# Fitting an antibody to an acidic protein surface

How does a protein grip a surface crowded with carboxylates? Aspartate and glutamate are well solvated, so a binder that covers them must replace the water it displaces, while also fitting the nonpolar groups in between. This problem arises on our target, a nucleotidyltransferase domain-containing protein from Xanthomonadaceae, at a largely helical site bordered by loops and a strand. All structures and binding outcomes here come from computation, and none has been measured.

Target sequence: MNALNVLALPQVLMRLEQVRVSLEGARTYLFGSITTGRRPAGDLDVLVVCADDVDSDRARKIMSSVCADYPVHLMIMTFAEEAELEFIAGVNAIEVDGRNA

Starting antibody Fv: VH: EVQLVESGGGLVQPGGSLRLSCAASEITISNKALRWVRQAPGKGLEWVSDIYREDNTMYADSVKGRFSISRDNSKNTMYLQMSDLRAEDTAVYYCARVGRLSPNGMDVWGQGTTVTVSS VL: DIQMTQSPASLSASVGDRVTISCQASQDIRDKLNWYQHKPGRAPKLLIFDASNLKTGVPSRFSGSGSGTHFTLTISSLQPEDIATYYCLQRYRIPWTFGGGTKVEIK

In silico complex, binder last:
Amino acid sequence: MNALNVLALPQVLMRLEQVRVSLEGARTYLFGSITTGRRPAGDLDVLVVCADDVDSDRARKIMSSVCADYPVHLMIMTFAEEAELEFIAGVNAIEVDGRNA
Amino acid sequence: EVQLVESGGGLVQPGGSLRLSCAASEITISNKALRWVRQAPGKGLEWVSDIYREDNTMYADSVKGRFSISRDNSKNTMYLQMSDLRAEDTAVYYCARVGRLSPNGMDVWGQGTTVTVSS
Amino acid sequence: DIQMTQSPASLSASVGDRVTISCQASQDIRDKLNWYQHKPGRAPKLLIFDASNLKTGVPSRFSGSGSGTHFTLTISSLQPEDIATYYCLQRYRIPWTFGGGTKVEIK
């Protein structure tokens, strides 16, 4: 069972905050069903947007531990790729605030 | 035809401020990647700054803390606010759109506006 | 920062000559290199993207090749309108860096 449990969401968000320091310069977003207020059992959709291809490769390595522990569907792209696709607007992604307590 | 037109260049004293504009036509710039590149007299091209979203900006180390890139979607215009100007900031400043054919590369450029920082 | 070393800094050739310009990266940038043509008083113009892809509308006498750290731009038969300075740009790692340029003149 790879479905995200509602009780596990705070733990996933905590893990995302823990890795944020290692993802310096990257921006992290949630999208999919969680952004609409509907939370069916399923994976958490996470987008990481990086400055360049080097940072994208590093972000994939860093995020692998989160994806191993929780049902996370990970997308990684550069800011230029996101701008070309207009992905954030297209999926109504919500940024994970780096100032969360 | 997609066009980018820079304006706002001029003569300014060291320590002064200047705002450059890049007006776009035939393209809506909201959420598009835009860039400033400059060329000092007798020198090559140098990257200055990128904007991807309103609050997502990047700067070359030589201008960080002194220059601010921004965008006004209602005017379809990008800006470069330059502060604490120095002689080495003297250049022709080009705006460019990033990404359509080559992400992080430039596929459309303006003709440039000249900034001269001199006593 | 990735340093881009362009050679020669200038060259002079006759109409019809084959011209080759080199660009060397200080580290592997895969194929993430673009070539630009810049004529004085004009907007810079994209010629080649991602090492070898000719932009639509650019004359076929222009071609690009290379990957990794060594790249070339070739003009198979130089024309008078090709007088310009040519720049490479790496798009692999921020900060984005240009080569120093190659000024091409007609003898």
């Amino acid at each position: 069972m790879n479905a995200l449990n509602v009780l596990a969401l705070p733990q996933v968000l905590m893990r995302l905050e823990q890795v944020r320091v290692s993802l310096e310069g990257a921006r992290t977003y949630l999208f999919g069903s969680i952004t609409t207020g509907r939370r069916p059992a399923g994976d958490l959709d996470v987008l990481v947007v990086c400055a360049d291809d080097v940072d994208s490769d590093r972000a994939r390595k860093i995020m692998s531990s989160v994806c191993a522990d929780y049902p996370v569907h990970l997308m990684i792209m550069t800011f230029a790729e996101e701008a070309e696709l207009e992905f954030i607007a297209g999926v109504n992604a919500i940024e994970v605030d780096g100032r969360n307590a | 035809e997609v066009q980018l037109v820079e304006s706002g260049g001029g003569l300014v004293q060291p320590g002064g401020s200047l705002r450059l504009s890049c007006a776009a036509s035939e393209i809506t710039i909201s959420n598009k990647a835009l860039r400033w590149v400059r060329q000092a007299p007798g020198k090559g091209l140098e990257w200055v700054s990128d904007i991807y979203r309103e609050d997502n900006t990047m700067y070359a180390d030589s201008v960080k803390g002194r220059f601010s890139i921004s965008r006004d979607n209602s005017k379809n215009t990008m800006y470069l606010q330059m502060s604490d100007l120095r002689a080495e900031d003297t250049a022709v400043y080009y705006c460019a759109r990033v990404g359509r054919l080559s992400p992080n590369g430039m596929d459309v450029w303006g003709q440039g506006t000249t900034v001269t920082v001199s006593s | 920062d990735i340093q881009m070393t362009q050679s020669p800094a200038s060259l002079s050739a006759s109409v019809g000559d084959r011209v080759t310009i080199s660009c060397q990266a200080s580290q592997d940038i895969r194929d993430k290199l673009n070539w630009y043509q810049h004529k004085p008083g004009r907007a810079p113009k994209l010629l080649i993207f991602d090492a070898s892809n000719l932009k639509t509308g650019v004359p076929s006498r222009f071609s690009g090749s290379g990957s990794g750290t060594h790249f070339t731009l070739t003009i198979s038969s130089l024309q008078p309108e090709d007088i310009a300075t040519y720049y490479c740009l790496q798009r692999y790692r921020i900060p984005w860096t240009f080569g120093g340029g190659t000024k091409v003149e007609i003898k």

Numbering is sequential along each chain and follows no antibody scheme. Binder residues are marked VH or VL, and unmarked residues belong to the target. Each variant is made from, and compared with, the best design so far, called the incumbent.

## The acidic helices and their neighbors

The first variant combines VH N31->I, VH V98->L, VL R30->L and VL Y92->F. The original VH residues only graze target A83 and A80, respectively, while VL R30 forms a salt bridge with D53 and VL Y92 lies against D53 and V54. The combination is computed to be unfavorable. No reliable binding geometry emerges. Leucine cannot pair with a carboxylate, which may contribute, but the four effects cannot be separated.

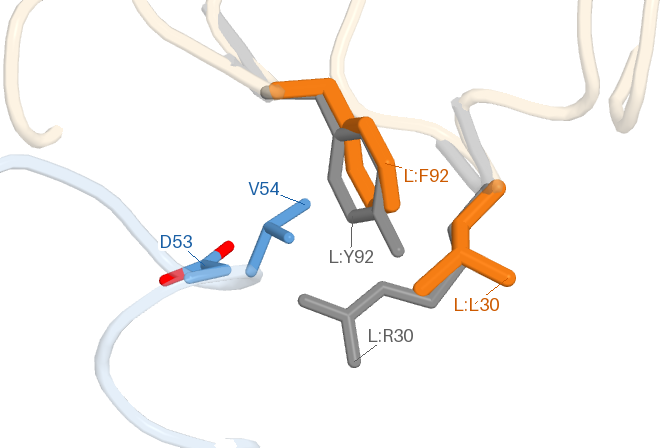
VL Y92->F and VL R30->L, overlaid on the earlier pose near target D53 and V54, with old side chains gray, new ones orange and target residues blue. In every panel, a dashed line is a polar contact in that particular model; the description keeps to bonds found in a majority of the models.

Next come VH G99->Q, at a glycine that brushes E84, and VL R93->S, at an arginine resting on V54. This pair is computed to be strongly unfavorable, and the antibody's placement becomes uncertain. Serine may be too short to cover V54, or glutamine may crowd the VH loop.

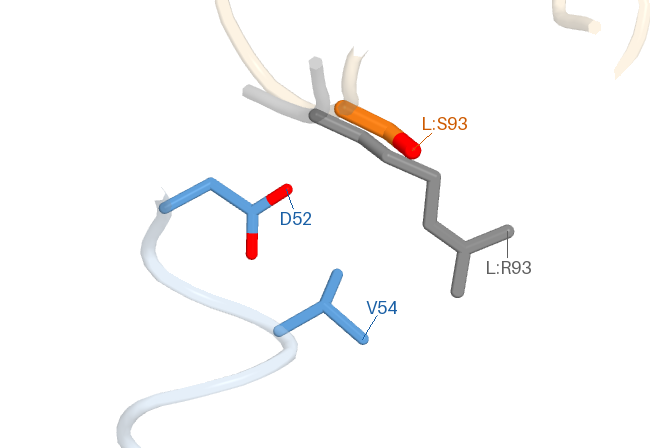
VL R93->S, overlaid on the earlier pose beside target D52 and V54.

VH R53->K and VL R30->Q alter two salt bridges: the VH arginine pairs with E82 and leans on I88, and the VL arginine pairs with D53. The change is computed to be roughly neutral, so the incumbent stays. The antibody now sits differently, with VH K53 pairing with D53 and meeting E81 through packing and a backbone hydrogen bond. VL Q30 has no lasting partner. Similar outcomes can thus conceal different interfaces.

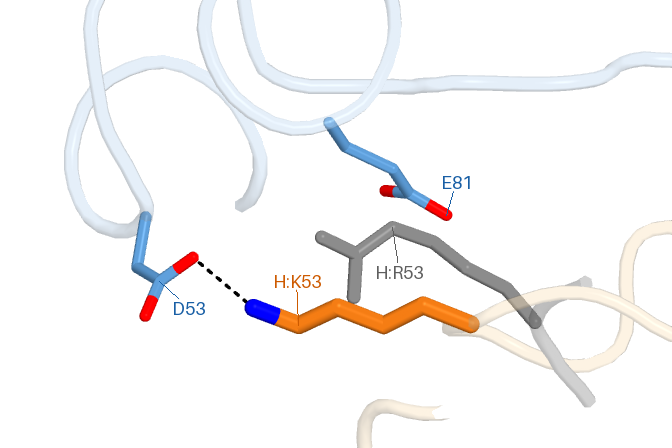
VH R53->K near target D53 and E81, with the old binder superposed on the new pose.

## The patch around target F79

VH N31->S changes a residue at the fringe of A83, and VH Y52->R replaces a ring lying on F79 and A80. Together they are computed to be highly unfavorable. There is no dependable pose to inspect, but a flexible, charged side chain is plausibly a poor substitute for a ring on this nonpolar patch.

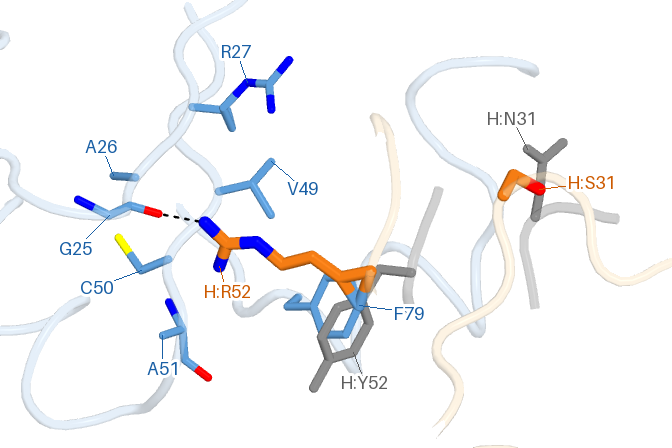
VH Y52->R and VH N31->S, shown with target residues including R27, A51 and F79.

Another variant carries VH S30->F, VH Y52->L, VH R53->K and VL Y92->Q. In the incumbent, VH S30 skims E86, VH Y52 covers F79 and A80, VH R53 engages E82 and I88, and VL Y92 covers D53 and V54. The computed result is strongly unfavorable, with no well-defined complex. Removing two packed rings at once is a possible cause.

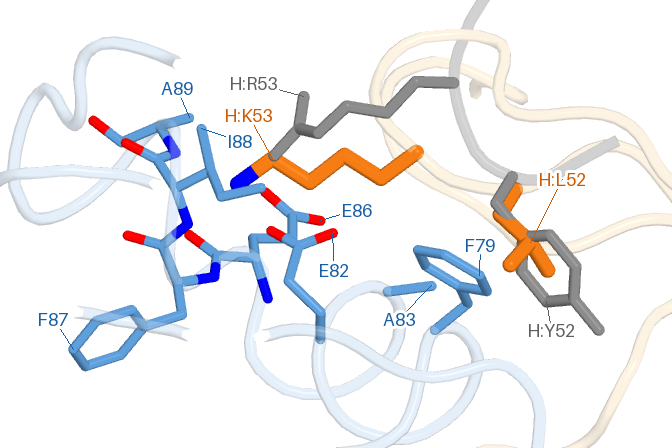
VH R53->K and VH Y52->L, overlaid on the earlier pose near target F79, E82 and I88.

Now consider VH M58->F with VH R100->H. The methionine sits against A51 and F79, and the arginine only just reaches E84. This variant is computed to be strongly favorable and becomes the incumbent. VH F58 keeps the same partners, and VH H100 lightly touches A80 and E84. Elsewhere, VH E54 gains a hydrogen bond to Y29, VH N56 settles against R27, and VH L101 meets E81. A rigid ring may fit the patch better and seat the neighboring loops, although the histidine could share the credit.

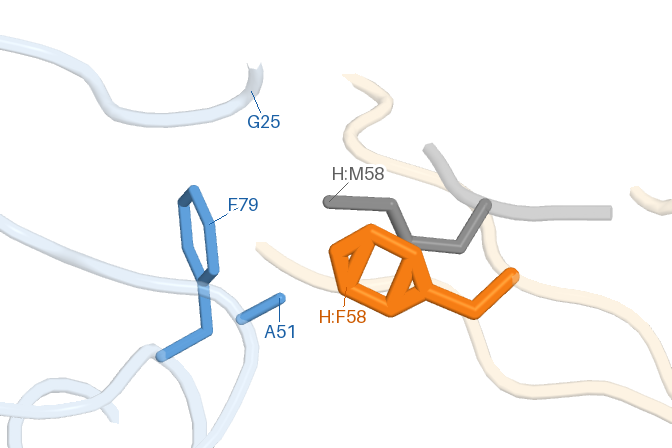
VH M58->F beside target G25, A51 and F79.

From this design come VH F58->R, VH G99->P, VL R91->W and VL I94->T. VH F58 covers A51 and F79, VH G99 and VL R91 graze E84 and D53 respectively, and VL I94 has a backbone hydrogen bond to D52. The set is computed to be very unfavorable and yields no trustworthy pose. Placing a charge on the nonpolar patch is one reasonable suspect.

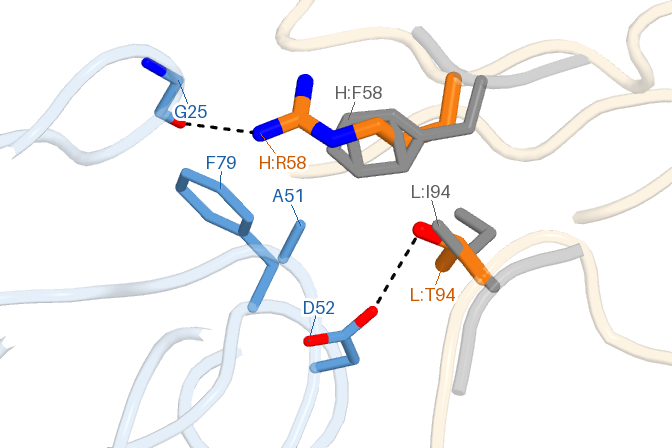
VH F58->R and VL I94->T near target A51, D52 and F79.

## The VH loops, from target R27 to E84

VH N56->G removes a side chain that hydrogen-bonds to R27 and lies against R27 and F79. Its companion, VH L101->F, enlarges a residue touching A80, E81 and E84. The pair is computed to be strongly unfavorable. VH F101 makes a backbone hydrogen bond to E84, but VH G56 keeps no stable contact. Losing the asparagine's link between R27 and F79 probably contributes.

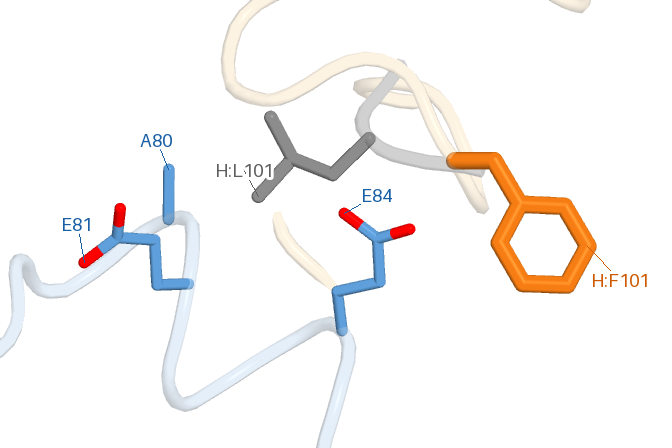
VH L101->F with target A80, E81 and E84.

The reversion VH F58->M, over A51 and F79, comes with VL I94->Y, at the backbone hydrogen bond to D52. Here the computed effect is unfavorable by a wide margin. The antibody adopts another pose, with VH M58 on F87 and VL Y94 against G90 and V91, bonded backbone to backbone with G90. Tyrosine may be too bulky for the original arrangement, which also loses a supporting ring.

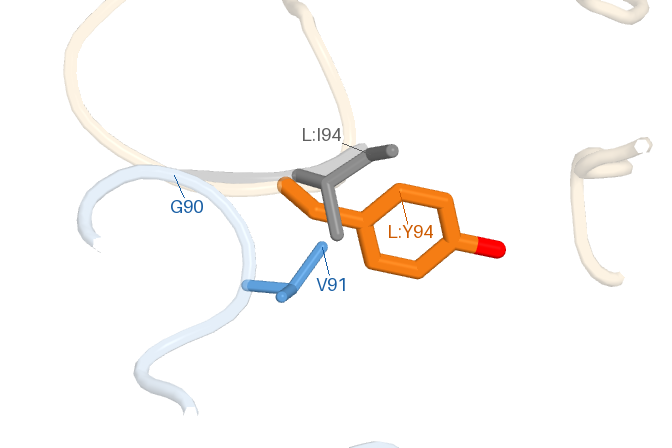
VL I94->Y near target G90 and V91, with the old binder superposed on the new pose.

VH E54->N and VH N56->G both change partners of R27. The glutamate forms a salt bridge with R27, packs against it and target N100, and hydrogen-bonds to Y29, though it lies near the like-charged E95. The asparagine spans R27 and F79. This variant is computed to be unfavorable. VH N54 makes just a backbone hydrogen bond to R27, and VH G56 is again disengaged. Any relief from repulsion by E95 appears too small to repay the lost interactions.

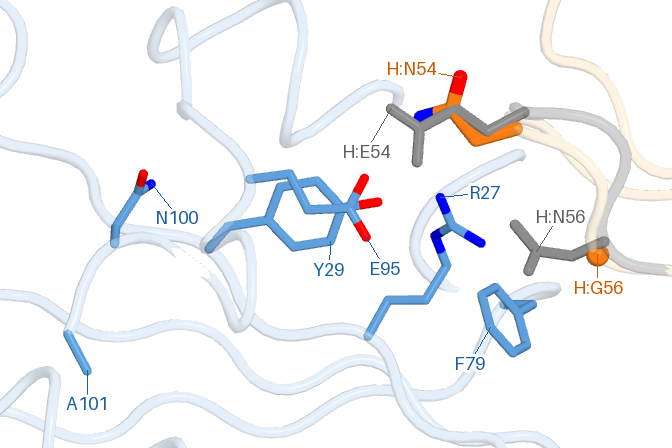
VH E54->N and VH N56->G with target R27, Y29, F79 and E95.

VH Y52->H, VH R53->Y, VH E54->F and VH F58->M rework CDR-H2. The outgoing rings cover F79 and its neighbors A80 and A51, the arginine engages E82 and I88, and the glutamate holds R27 and Y29. The rewritten loop is computed to be highly unfavorable. No convincing pose remains, perhaps because charge pairing and aromatic packing are disturbed together.

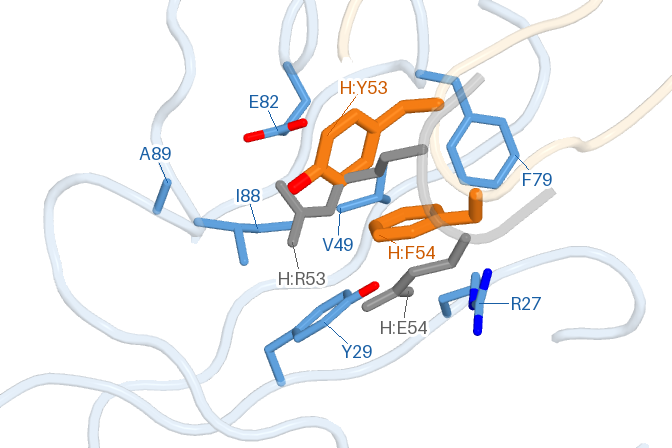
VH E54->F and VH R53->Y among target R27, Y29, E82 and I88.

In CDR-H3, VH G99->P replaces the glycine that brushes E84, and VH L101->T replaces the leucine against A80, E81 and E84. These mutations are computed to be favorable, and both carry forward. VH T101 makes a backbone hydrogen bond and a further hydrogen bond to E84, and VH H100 now rests on that glutamate. A hydroxyl plausibly suits a carboxylate better than a hydrocarbon does. VH P99 has no persistent target contact, so any benefit from it may come through loop shape. Its presence also shows that a mutation from an unfavorable set can be tolerated in other company.

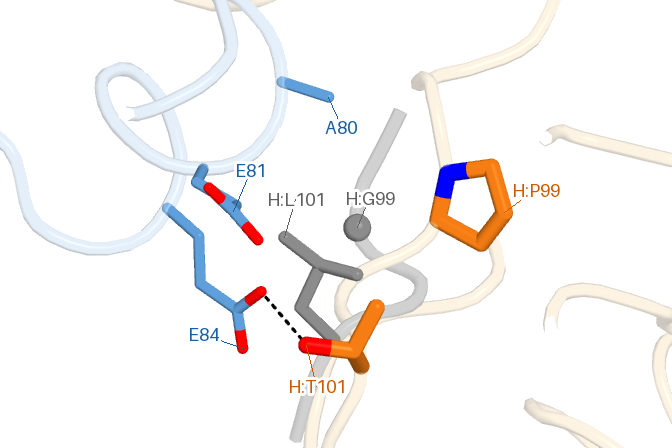
VH L101->T and VH G99->P near target A80, E81 and E84.

VH Y52->F removes the hydroxyl from the ring on F79 and A80, while VH V98->L lengthens a side chain that scarcely reaches A80. The outcome is computed to be strongly unfavorable, leaving the binding geometry unresolved. The earlier contacts do not explain so large an effect. Either mutation could be responsible, since the previous variants that changed VH Y52 or VH V98 also lacked reliable poses.

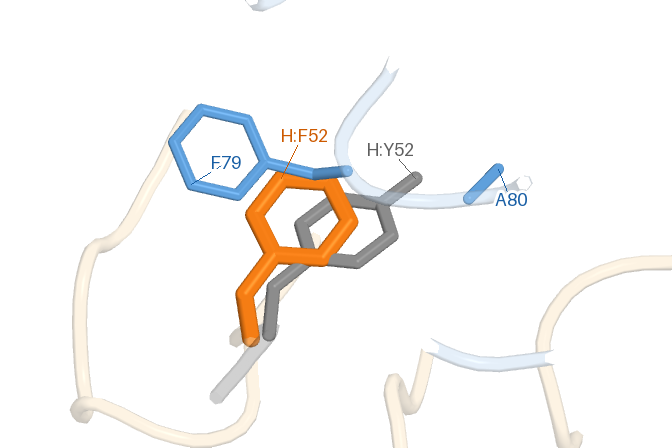
VH Y52->F, overlaid on the earlier pose at target F79 and A80.

## CDR-L3 and the neighboring VH loops

VH E54->D shortens the acid that engages R27 and Y29 near E95, and VL R93->E reverses the charge of the residue on V54. This pairing is computed to be very unfavorable. The pose shifts, and VH D54 hardly reaches R27, although VL E93 still touches V54. Aspartate may lack the necessary reach, and the new glutamate may be repelled by the acids around V54.

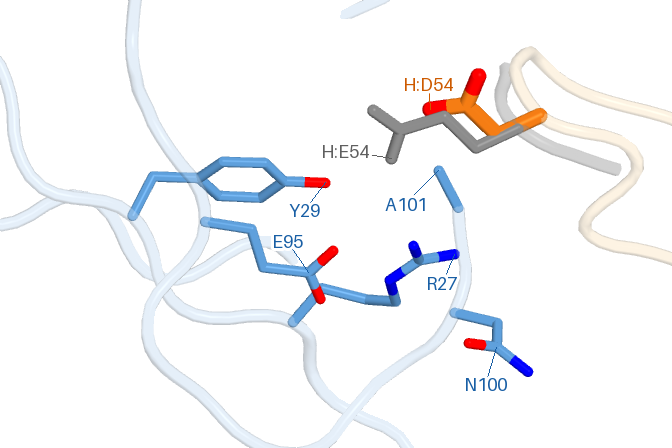
VH E54->D with target R27, Y29 and E95.

Take next VH N56->T, VH T101->L, VH G105->Q and VL I94->S. VH N56 links R27 and F79, VH T101 hydrogen-bonds to E84, VH G105 has no regular partner, and VL I94 has its backbone bond to D52. Collectively, the mutations are computed to be strongly unfavorable. VH T56 keeps the R27 hydrogen bond and F79 contact but loses packing against R27, and VH L101 retains only the backbone bond to E84. VL S94 still bonds to D52 and packs against it, while VH Q105 stays unengaged. These modest losses may add up, but they do not fully explain the result.

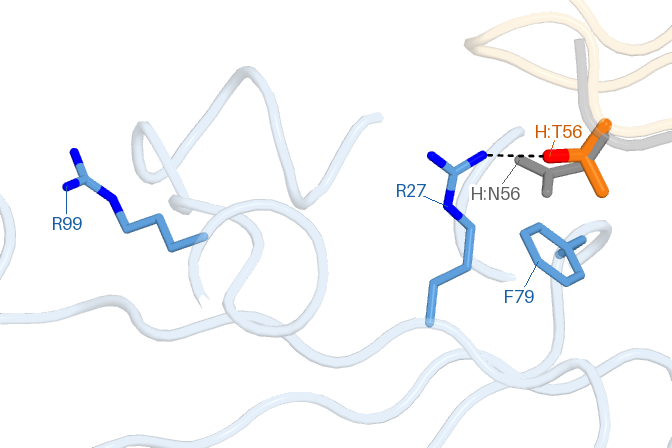
VH N56->T beside target R27, F79 and R99.

VH T57->S and VH S102->R are combined with VL Y92->I and VL R93->K. VH T57 has no consistent target contact, and VH S102 grazes E84. VL Y92 covers D53 and V54 and bonds backbone to backbone with D53, while VL R93 rests on V54. The variant is computed to be favorable and replaces the incumbent. VH R102 forms a salt bridge with E84, VL I92 keeps the D53 interactions, and VL K93 still meets V54. Salt bridges from VH K32 to E86 and from VL K32 to D53 disappear. The new ion pair may help outweigh those losses, though its contribution is not isolated.

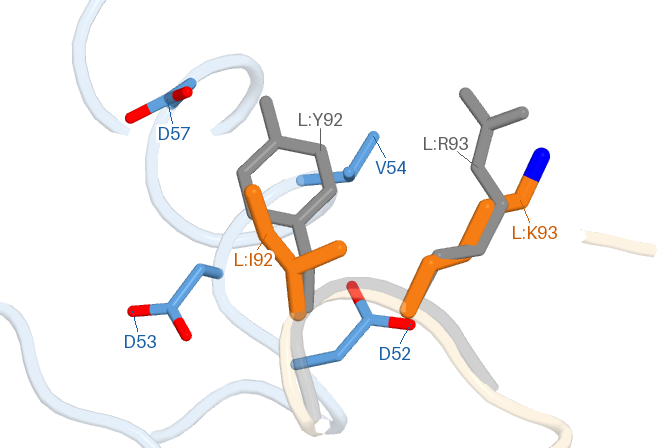
VL Y92->I and VL R93->K near target D52, D53, V54 and D57.

## The whole interface

This incumbent is the best design overall, computed to be much more favorable than the start. It carries T57->S, M58->F, G99->P, R100->H, L101->T and S102->R in VH, and Y92->I and R93->K in VL. Its interface is predicted with confidence.

Final sequence: VH: EVQLVESGGGLVQPGGSLRLSCAASEITISNKALRWVRQAPGKGLEWVSDIYREDNSFYADSVKGRFSISRDNSKNTMYLQMSDLRAEDTAVYYCARVPHTRPNGMDVWGQGTTVTVSS VL: DIQMTQSPASLSASVGDRVTISCQASQDIRDKLNWYQHKPGRAPKLLIFDASNLKTGVPSRFSGSGSGTHFTLTISSLQPEDIATYYCLQRIKIPWTFGGGTKVEIK

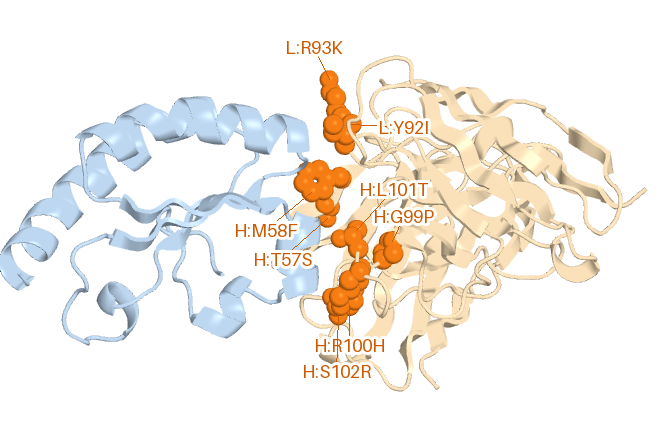
The final complex, with the target pale blue, the binder pale orange and side chains that differ from the start as orange spheres.

The predictions favor aromatic cover for the patch formed by A51, F79 and A80, supplied by tyrosine at VH 52 and phenylalanine at VH 58, with VH R53 lying against I88. On the strand, they favor polar groups with suitable reach: glutamate at VH 54 for R27 and Y29, and asparagine at VH 56 between R27 and F79. Around E84, the favored combination is packing from VH H100, hydrogen bonding from VH T101 and positive charge from VH R102.

Along the acidic stretch from D52 to D57, the favored design uses backbone hydrogen bonds at VL I92 and VL I94, packing from VL K93 and VL W96, and a salt bridge from VL R30, now to D57. The predictions argue against charge at VH 52 or VH 58, shorter side chains at VH 54 or VH 56, serine or glutamate at VL 93, and replacing VH Y52 or VL I94. Because every variant changes several residues, these preferences are inferred from combinations, and even conservative substitutions deserve individual checks.